Target, an S1 RNA-binding domain-containing protein from Actinomycetes: MTETLLSSGDEIAVTITAVKPFGMFVETAAGVPGLVRGSGADIGDVVRVGVVEFDPAARRFSATLA

Starting nanobody, numbered sequentially: DVQLVESGGGLVQPGGSLRLSCAYSGSSSGIWLIDWYRQAPGKERELVAGIWIGLLSRADSTNYADSVKGRFTISRDSAKNTVYLQMNSLKPEDTAVYYCNALYYGSGGWKDYWGQGTQVTVSS

Folding the sequences together gives this model.
Amino acid sequence: MTETLLSSGDEIAVTITAVKPFGMFVETAAGVPGLVRGSGADIGDVVRVGVVEFDPAARRFSATLA
Amino acid sequence: DVQLVESGGGLVQPGGSLRLSCAYSGSSSGIWLIDWYRQAPGKERELVAGIWIGLLSRADSTNYADSVKGRFTISRDSAKNTVYLQMNSLKPEDTAVYYCNALYYGSGGWKDYWGQGTQVTVSS
């Protein structure tokens, strides 16, 4: 199984893969896409985040900078 | 592929209102964000408002440029695959071509799709 289960409160490393004025879009090492509220990181940066919510059906998550 | 079609632009007097629509079609389940941008002649394209789609819509997250807060409202009708921009108390400085943009995530990663634009003119 290559799927990664994420839970609220997990602290994980993610890579910034797109940036918009309202937020940053990220991927885990397993390729699970997510949204990080905030700014200040550039595409390609690796940042640590705290998972807020994971939707296993849509395989996407939201997080905040740790 | 995702296609975006804007509509609802026109000529309106200062103080008036317009509602813009951004109809999205194609592989729309991969859309994470719909933004409205505008561009006036001789100026750079600027962000107006955005709405988060999907997981982030547990409580729909909307964002606005300071210059439009309190006057513009972005909303979504998911049954119609349409995002609306309600523009009230319009001013001459709101004159611009308005574009919608979709941020999409698929097998090739993140991708932006743009509509053709709709002209809004606020003038007597």

All structures and changes in binding were computed, not measured.

## Candidate 1

In silico, Ile53 to Gln in CDR2 did not appreciably alter affinity. The backbone of Ile53 had hydrogen-bonded to target Arg60, which Gln only grazed, and binder Leu55 came off target Asp55. Neither contact appeared essential. The starting design remained the template, the best design so far.

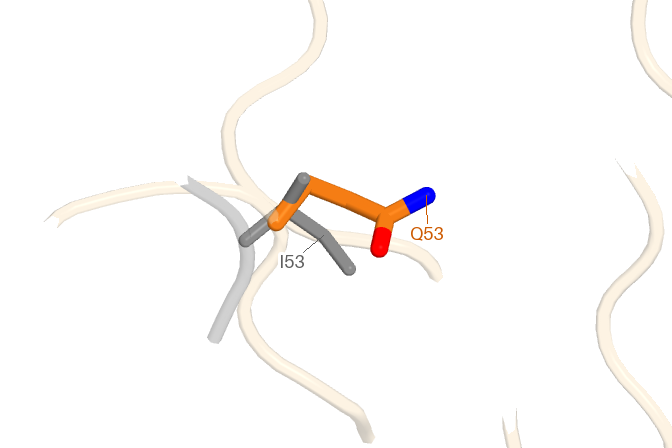
Ile53 to Gln, with no target residue near enough to draw; close-ups show old side chains in gray, new ones in orange and target residues in blue. In every panel, a dashed line is a polar contact in that particular model; the text follows the consensus of the predictions, so the two can differ.

## Candidate 2

Arg58 to Met (CDR2) with Leu103 to Tyr (CDR3) was annotated as affinity-neutral in the prediction. Tyr kept Leu's contacts with target Lys20 and Phe25 and also reached Ala18. Met lay against target Leu35 instead of Glu53, while neighbouring CDR2 contacts rearranged. Gains and losses may have cancelled, and neither substitution was kept.

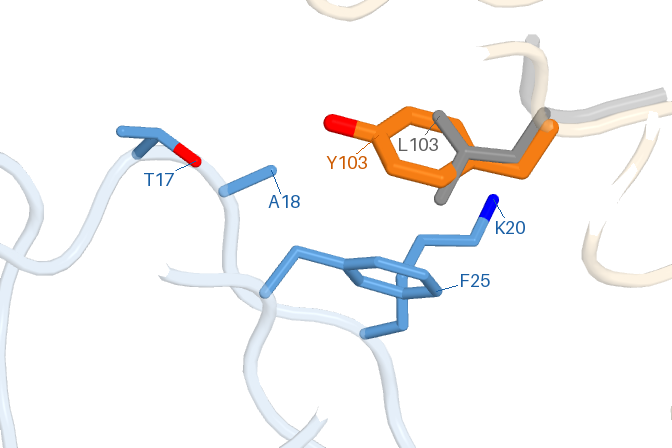
Leu103 to Tyr, with target Thr17, Ala18, Lys20 and Phe25.

## Candidate 3

With Trp32 to Phe, Trp110 to Tyr and Asp112 to Glu present, the binder's predicted hold loosened sharply. No reliable binding geometry emerged. In the template, CDR1's Trp32 covered target Phe25, Pro33, Gly34, Leu35 and Arg60. In CDR3, Trp110 hydrogen-bonded to target Thr17 and lay on Ala18, Phe25 and Pro33, while Asp112 formed a salt bridge with Lys20. Smaller rings may have left this largely hydrophobic surface underfilled, but no single substitution could be blamed. All were discarded.

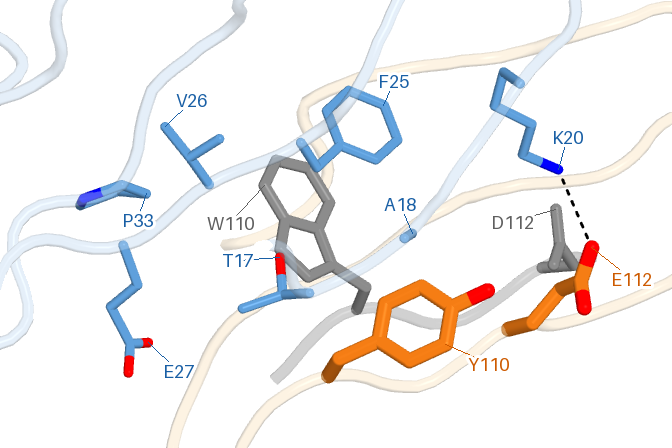
Trp110 to Tyr and Asp112 to Glu, with target residues including Thr17, Lys20, Phe25 and Pro33.

## Candidate 4

The variant with Gly30 to Asn, Leu33 to Ile and Trp52 to Leu was modelled as a better binder than the template. In CDR1, Ile33 added target Phe22 to the Lys20 and Phe25 contacts of Leu, while position 30 made no lasting contact before or after. In CDR2, Leu52 retained Trp's contacts with target Phe22 and Leu35 but left Phe25. The aliphatic pair may have fitted better around Phe22, although several other contacts lapsed. All three substitutions entered the template.

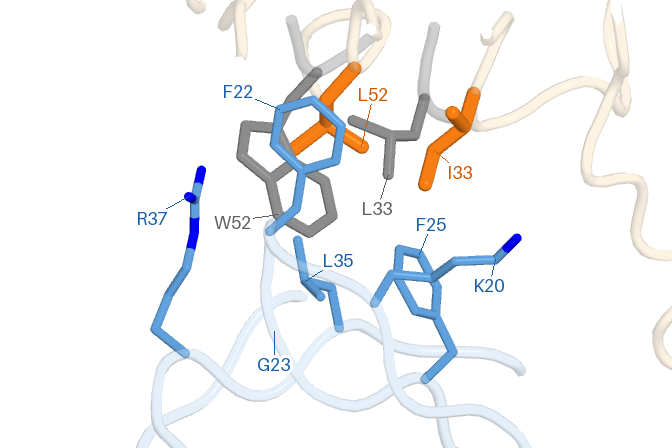
Trp52 to Leu and Leu33 to Ile, with target residues including Lys20, Phe22, Phe25 and Leu35.

## Candidate 5

In silico, Leu103 to Phe raised affinity. Like Leu, Phe rested on target Lys20 and Phe25, and it extended to Ala18. The broader ring probably buried more of this patch, including the lysine's hydrocarbon stem. Tyr had made the same contacts without a net gain, but alongside another substitution in an earlier template. Phe103 was carried forward.

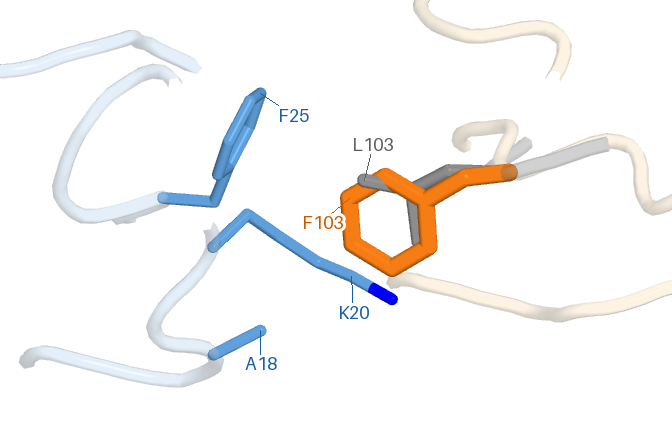
Leu103 to Phe, with target Ala18, Lys20 and Phe25.

## Candidate 6

The computed annotation for Trp32 to Lys was strongly affinity-reducing. The complex could no longer be modelled with confidence. A flexible, charged chain presumably could not replace the flat indole over target Phe25, Pro33 and Leu35, and might also have repelled Arg60. Trp32 stayed.

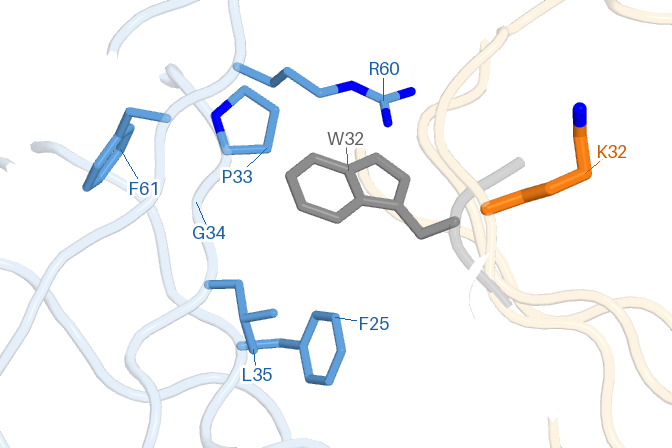
Trp32 to Lys laid onto the template's pose, with target residues including Phe25, Pro33, Leu35 and Arg60.

## Candidate 7

With Arg58 to Lys and Tyr105 to Asn, the binder's hold was predicted to stay about the same. Arg58's salt bridge with target Glu53 faded to a marginal contact. In CDR3, Asn105 preserved Tyr's hydrogen bond to target Glu27 and its contact with Pro33, but lost those with Gly31. Binder Trp110 newly met Glu27. Keeping the Glu27 bond may have sufficed. The template was unchanged.

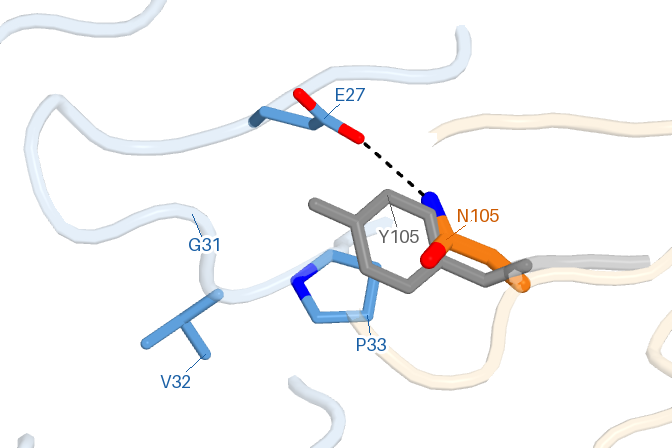
Tyr105 to Asn, with target Glu27, Gly31, Val32 and Pro33.

## Candidate 8

The Leu56 to Gly variant was predicted to bind about as well as the template. This CDR2 leucine only brushed target Asp55, and Gly brushed Glu53 and Asp55, so there was apparently little packing to lose in this template. Leu56 was retained.

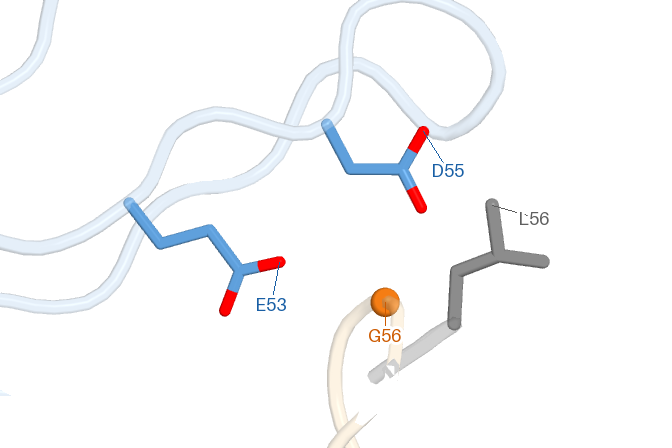
Leu56 to Gly, with target Glu53 and Asp55.

## Candidate 9

In silico, Leu55 to Gln with Phe103 to Ser lowered affinity greatly. Gln scarcely reached target Arg60 and Ser62, where Leu had packed. Ser103 kept target Phe25 but lost Ala18 and Lys20. Binder Ile33 also left Lys20, and binder Leu52 and Ser61 left target Phe22. Replacing both hydrophobic side chains with polar ones seemed to loosen the wider interface. Neither was kept.

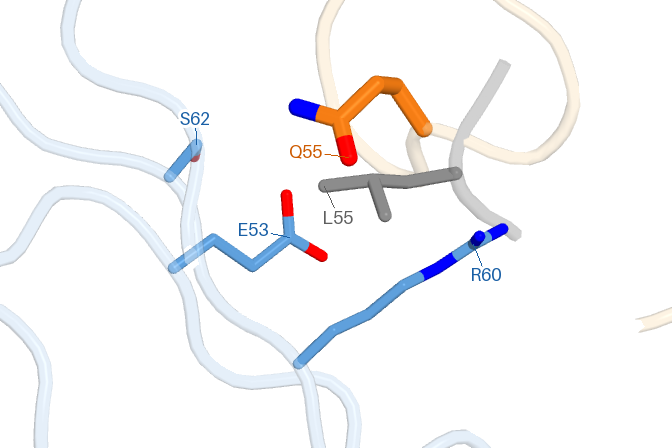
Leu55 to Gln, with target Glu53, Arg60 and Ser62.

## Candidate 10

Ser57 to His in CDR2 was annotated as affinity-neutral in the prediction. Ser had no persistent target contact and His merely skimmed target Glu53, consistent with a position at the rim. The template stood.

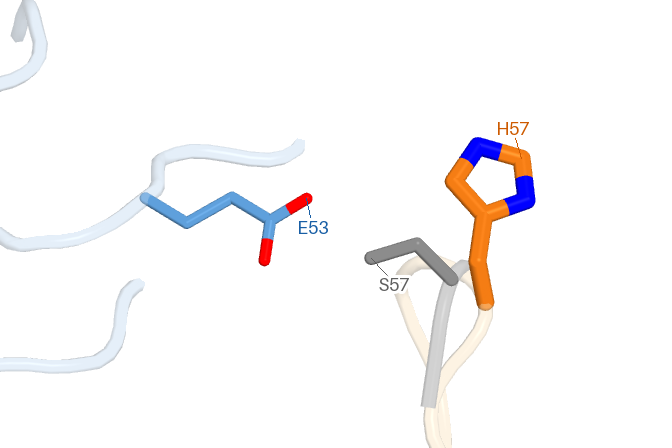
Ser57 to His, with target Glu53.

## Candidate 11

Once Phe103 to Gly was present, the binder's predicted hold loosened drastically. No dependable pose was found. Removing the ring probably uncovered target Ala18, Lys20 and Phe25, and Gly may also have made CDR3 more flexible. Phe103 stayed.

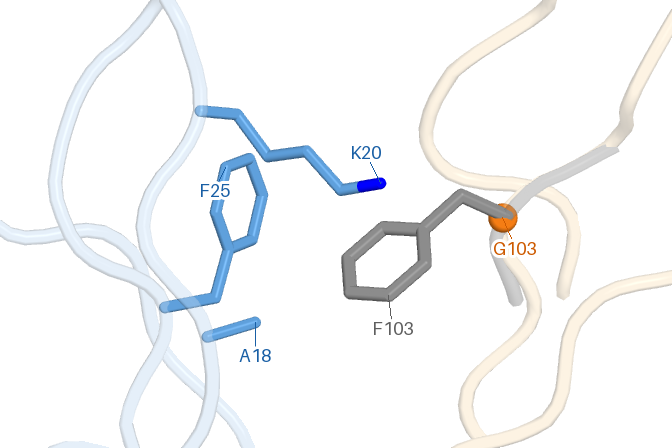
Phe103 to Gly laid onto the template's pose, with target Ala18, Lys20 and Phe25.

## Candidate 12

The variant with Leu55 to Arg, Gly108 to Arg and Trp110 to Phe was a better predicted binder than the template. Where Leu had lain on target Arg60 and Ser62, Arg55 formed a salt bridge with target Asp55 and packed against Ala58 and Arg60, despite the latter's like charge. Phe110 still covered target Phe25 and Pro33 but gave up Trp's hydrogen bonds to Thr17 and the Val26 backbone. Position 108 in CDR3 remained without a stable contact. The salt bridge was a plausible, though unisolated, source of the gain. All three joined the template.

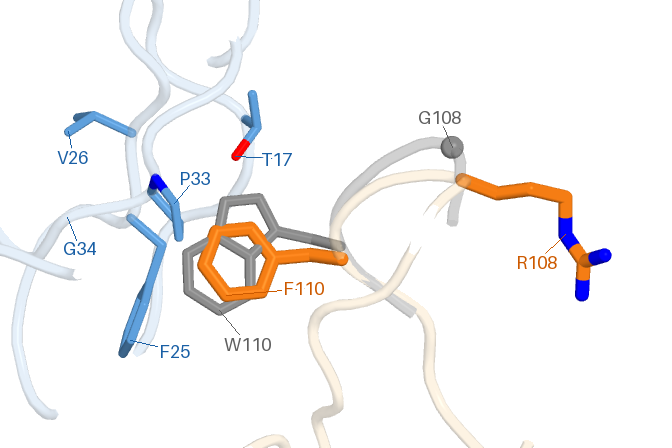
Trp110 to Phe and Gly108 to Arg, with target residues including Thr17, Phe25, Val26 and Pro33.

## Candidate 13

In silico, Leu56 to Glu with Tyr105 to Glu lowered affinity steeply. The binder could not be placed reliably. In this template Leu56 packed against target Glu53 and Asp55, and Tyr105 hydrogen-bonded to target Glu27 and the Gly31 backbone. Each new carboxylate would have faced an acidic site, suggesting repulsion. Both were dropped.

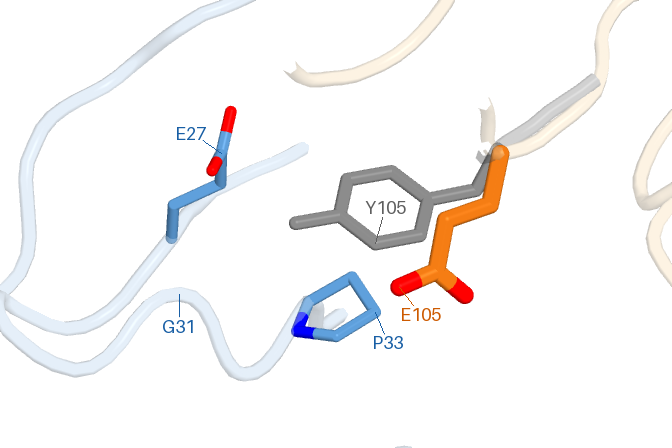
Tyr105 to Glu laid onto the template's pose, with target Glu27, Gly31 and Pro33.

## Candidate 14

The computed annotation for Leu56 to Gly with Phe103 to Tyr was strongly affinity-reducing. No convincing complex formed, although each residue had been tolerated earlier. Leu56 now packed on target Glu53 and Asp55, so its removal may have cost more, or Tyr's hydroxyl may have fitted poorly by target Ala18, Lys20 and Phe25. The contacts did not settle this. The template was kept.

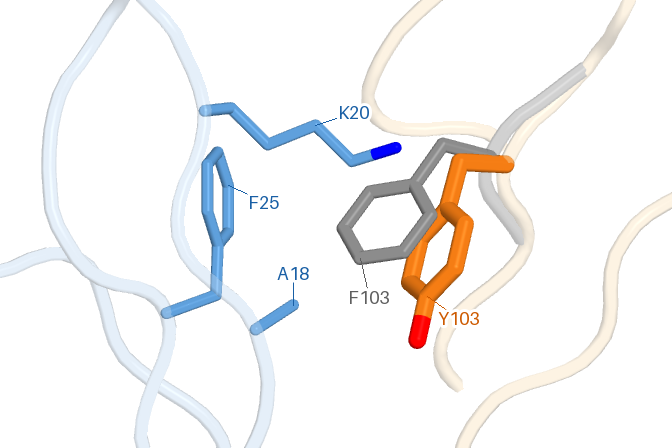
Phe103 to Tyr laid onto the template's pose, with target Ala18, Lys20 and Phe25.

## Candidate 15

With Leu52 to Val and Tyr105 to His, the binder's hold was predicted to loosen greatly. The pose became uncertain. The shorter Val may have fallen short of target Phe22, Phe25 and Leu35, which Leu contacted in this template. His may have missed Tyr's hydrogen bond to target Glu27, though size alone would not explain that, since Asn had kept it. Neither substitution was retained.

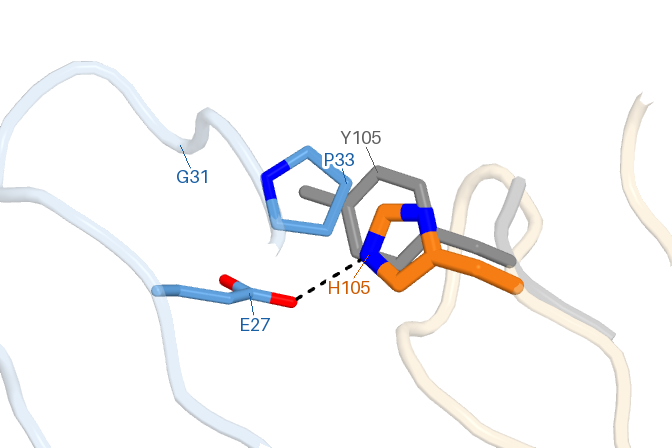
Tyr105 to His, with target Glu27, Gly31 and Pro33.

## Candidate 16

The variant with Ile51 to Phe and Arg55 to His, both in CDR2, was modelled as a better binder than the template. Phe51, like Ile, only grazed target Phe22. His55 replaced the salt bridge to target Asp55 with a hydrogen bond and packed on Asp55 and Arg60. Being mostly uncharged, it may have eased repulsion from Arg60, although binder Arg58 now approached that residue. Binder Ser57 gained a backbone hydrogen bond to target Glu53, and framework Leu47 contacted target Pro21. Both substitutions were kept.

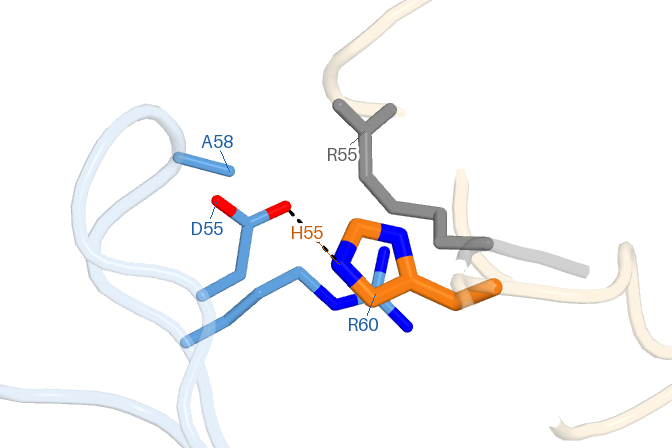
Arg55 to His, with target Asp55, Ala58 and Arg60.

## Final design

Candidate 16 was the best overall, predicted to bind far better than the starting nanobody. It carried Asn30, Ile33, Phe51, Leu52, His55, Phe103, Arg108 and Phe110.

Final sequence: DVQLVESGGGLVQPGGSLRLSCAYSGSSSNIWIIDWYRQAPGKERELVAGFLIGHLSRADSTNYADSVKGRFTISRDSAKNTVYLQMNSLKPEDTAVYYCNAFYYGSRGFKDYWGQGTQVTVSS

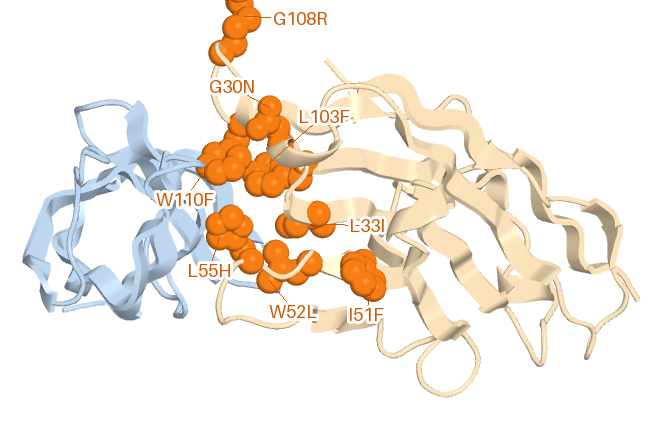
The final complex, with the target pale blue, the binder pale orange and side chains that differ from the start as orange spheres.

The predictions favored hydrophobic coverage of target Phe25 and its surroundings. The clearest evidence was for binder Trp32, over target Phe25, Pro33 and Leu35, and binder Phe103, over target Ala18, Lys20 and Phe25. Aliphatic Ile33 and Leu52 suited target Phe22, and Phe sufficed at binder position 110.

Around this core, the favored designs offered polar partners: Asp112 for target Lys20, a hydrogen-bond donor such as Tyr or Asn at 105 for target Glu27, and His or Arg at 55 for target Asp55.

The predictions argued against Lys at binder position 32 and tiny side chains at 103. Less certainly, because these were tested only in combinations, they disfavored shortening Leu52 and placing acidic residues opposite target Glu27, Glu53 and Asp55.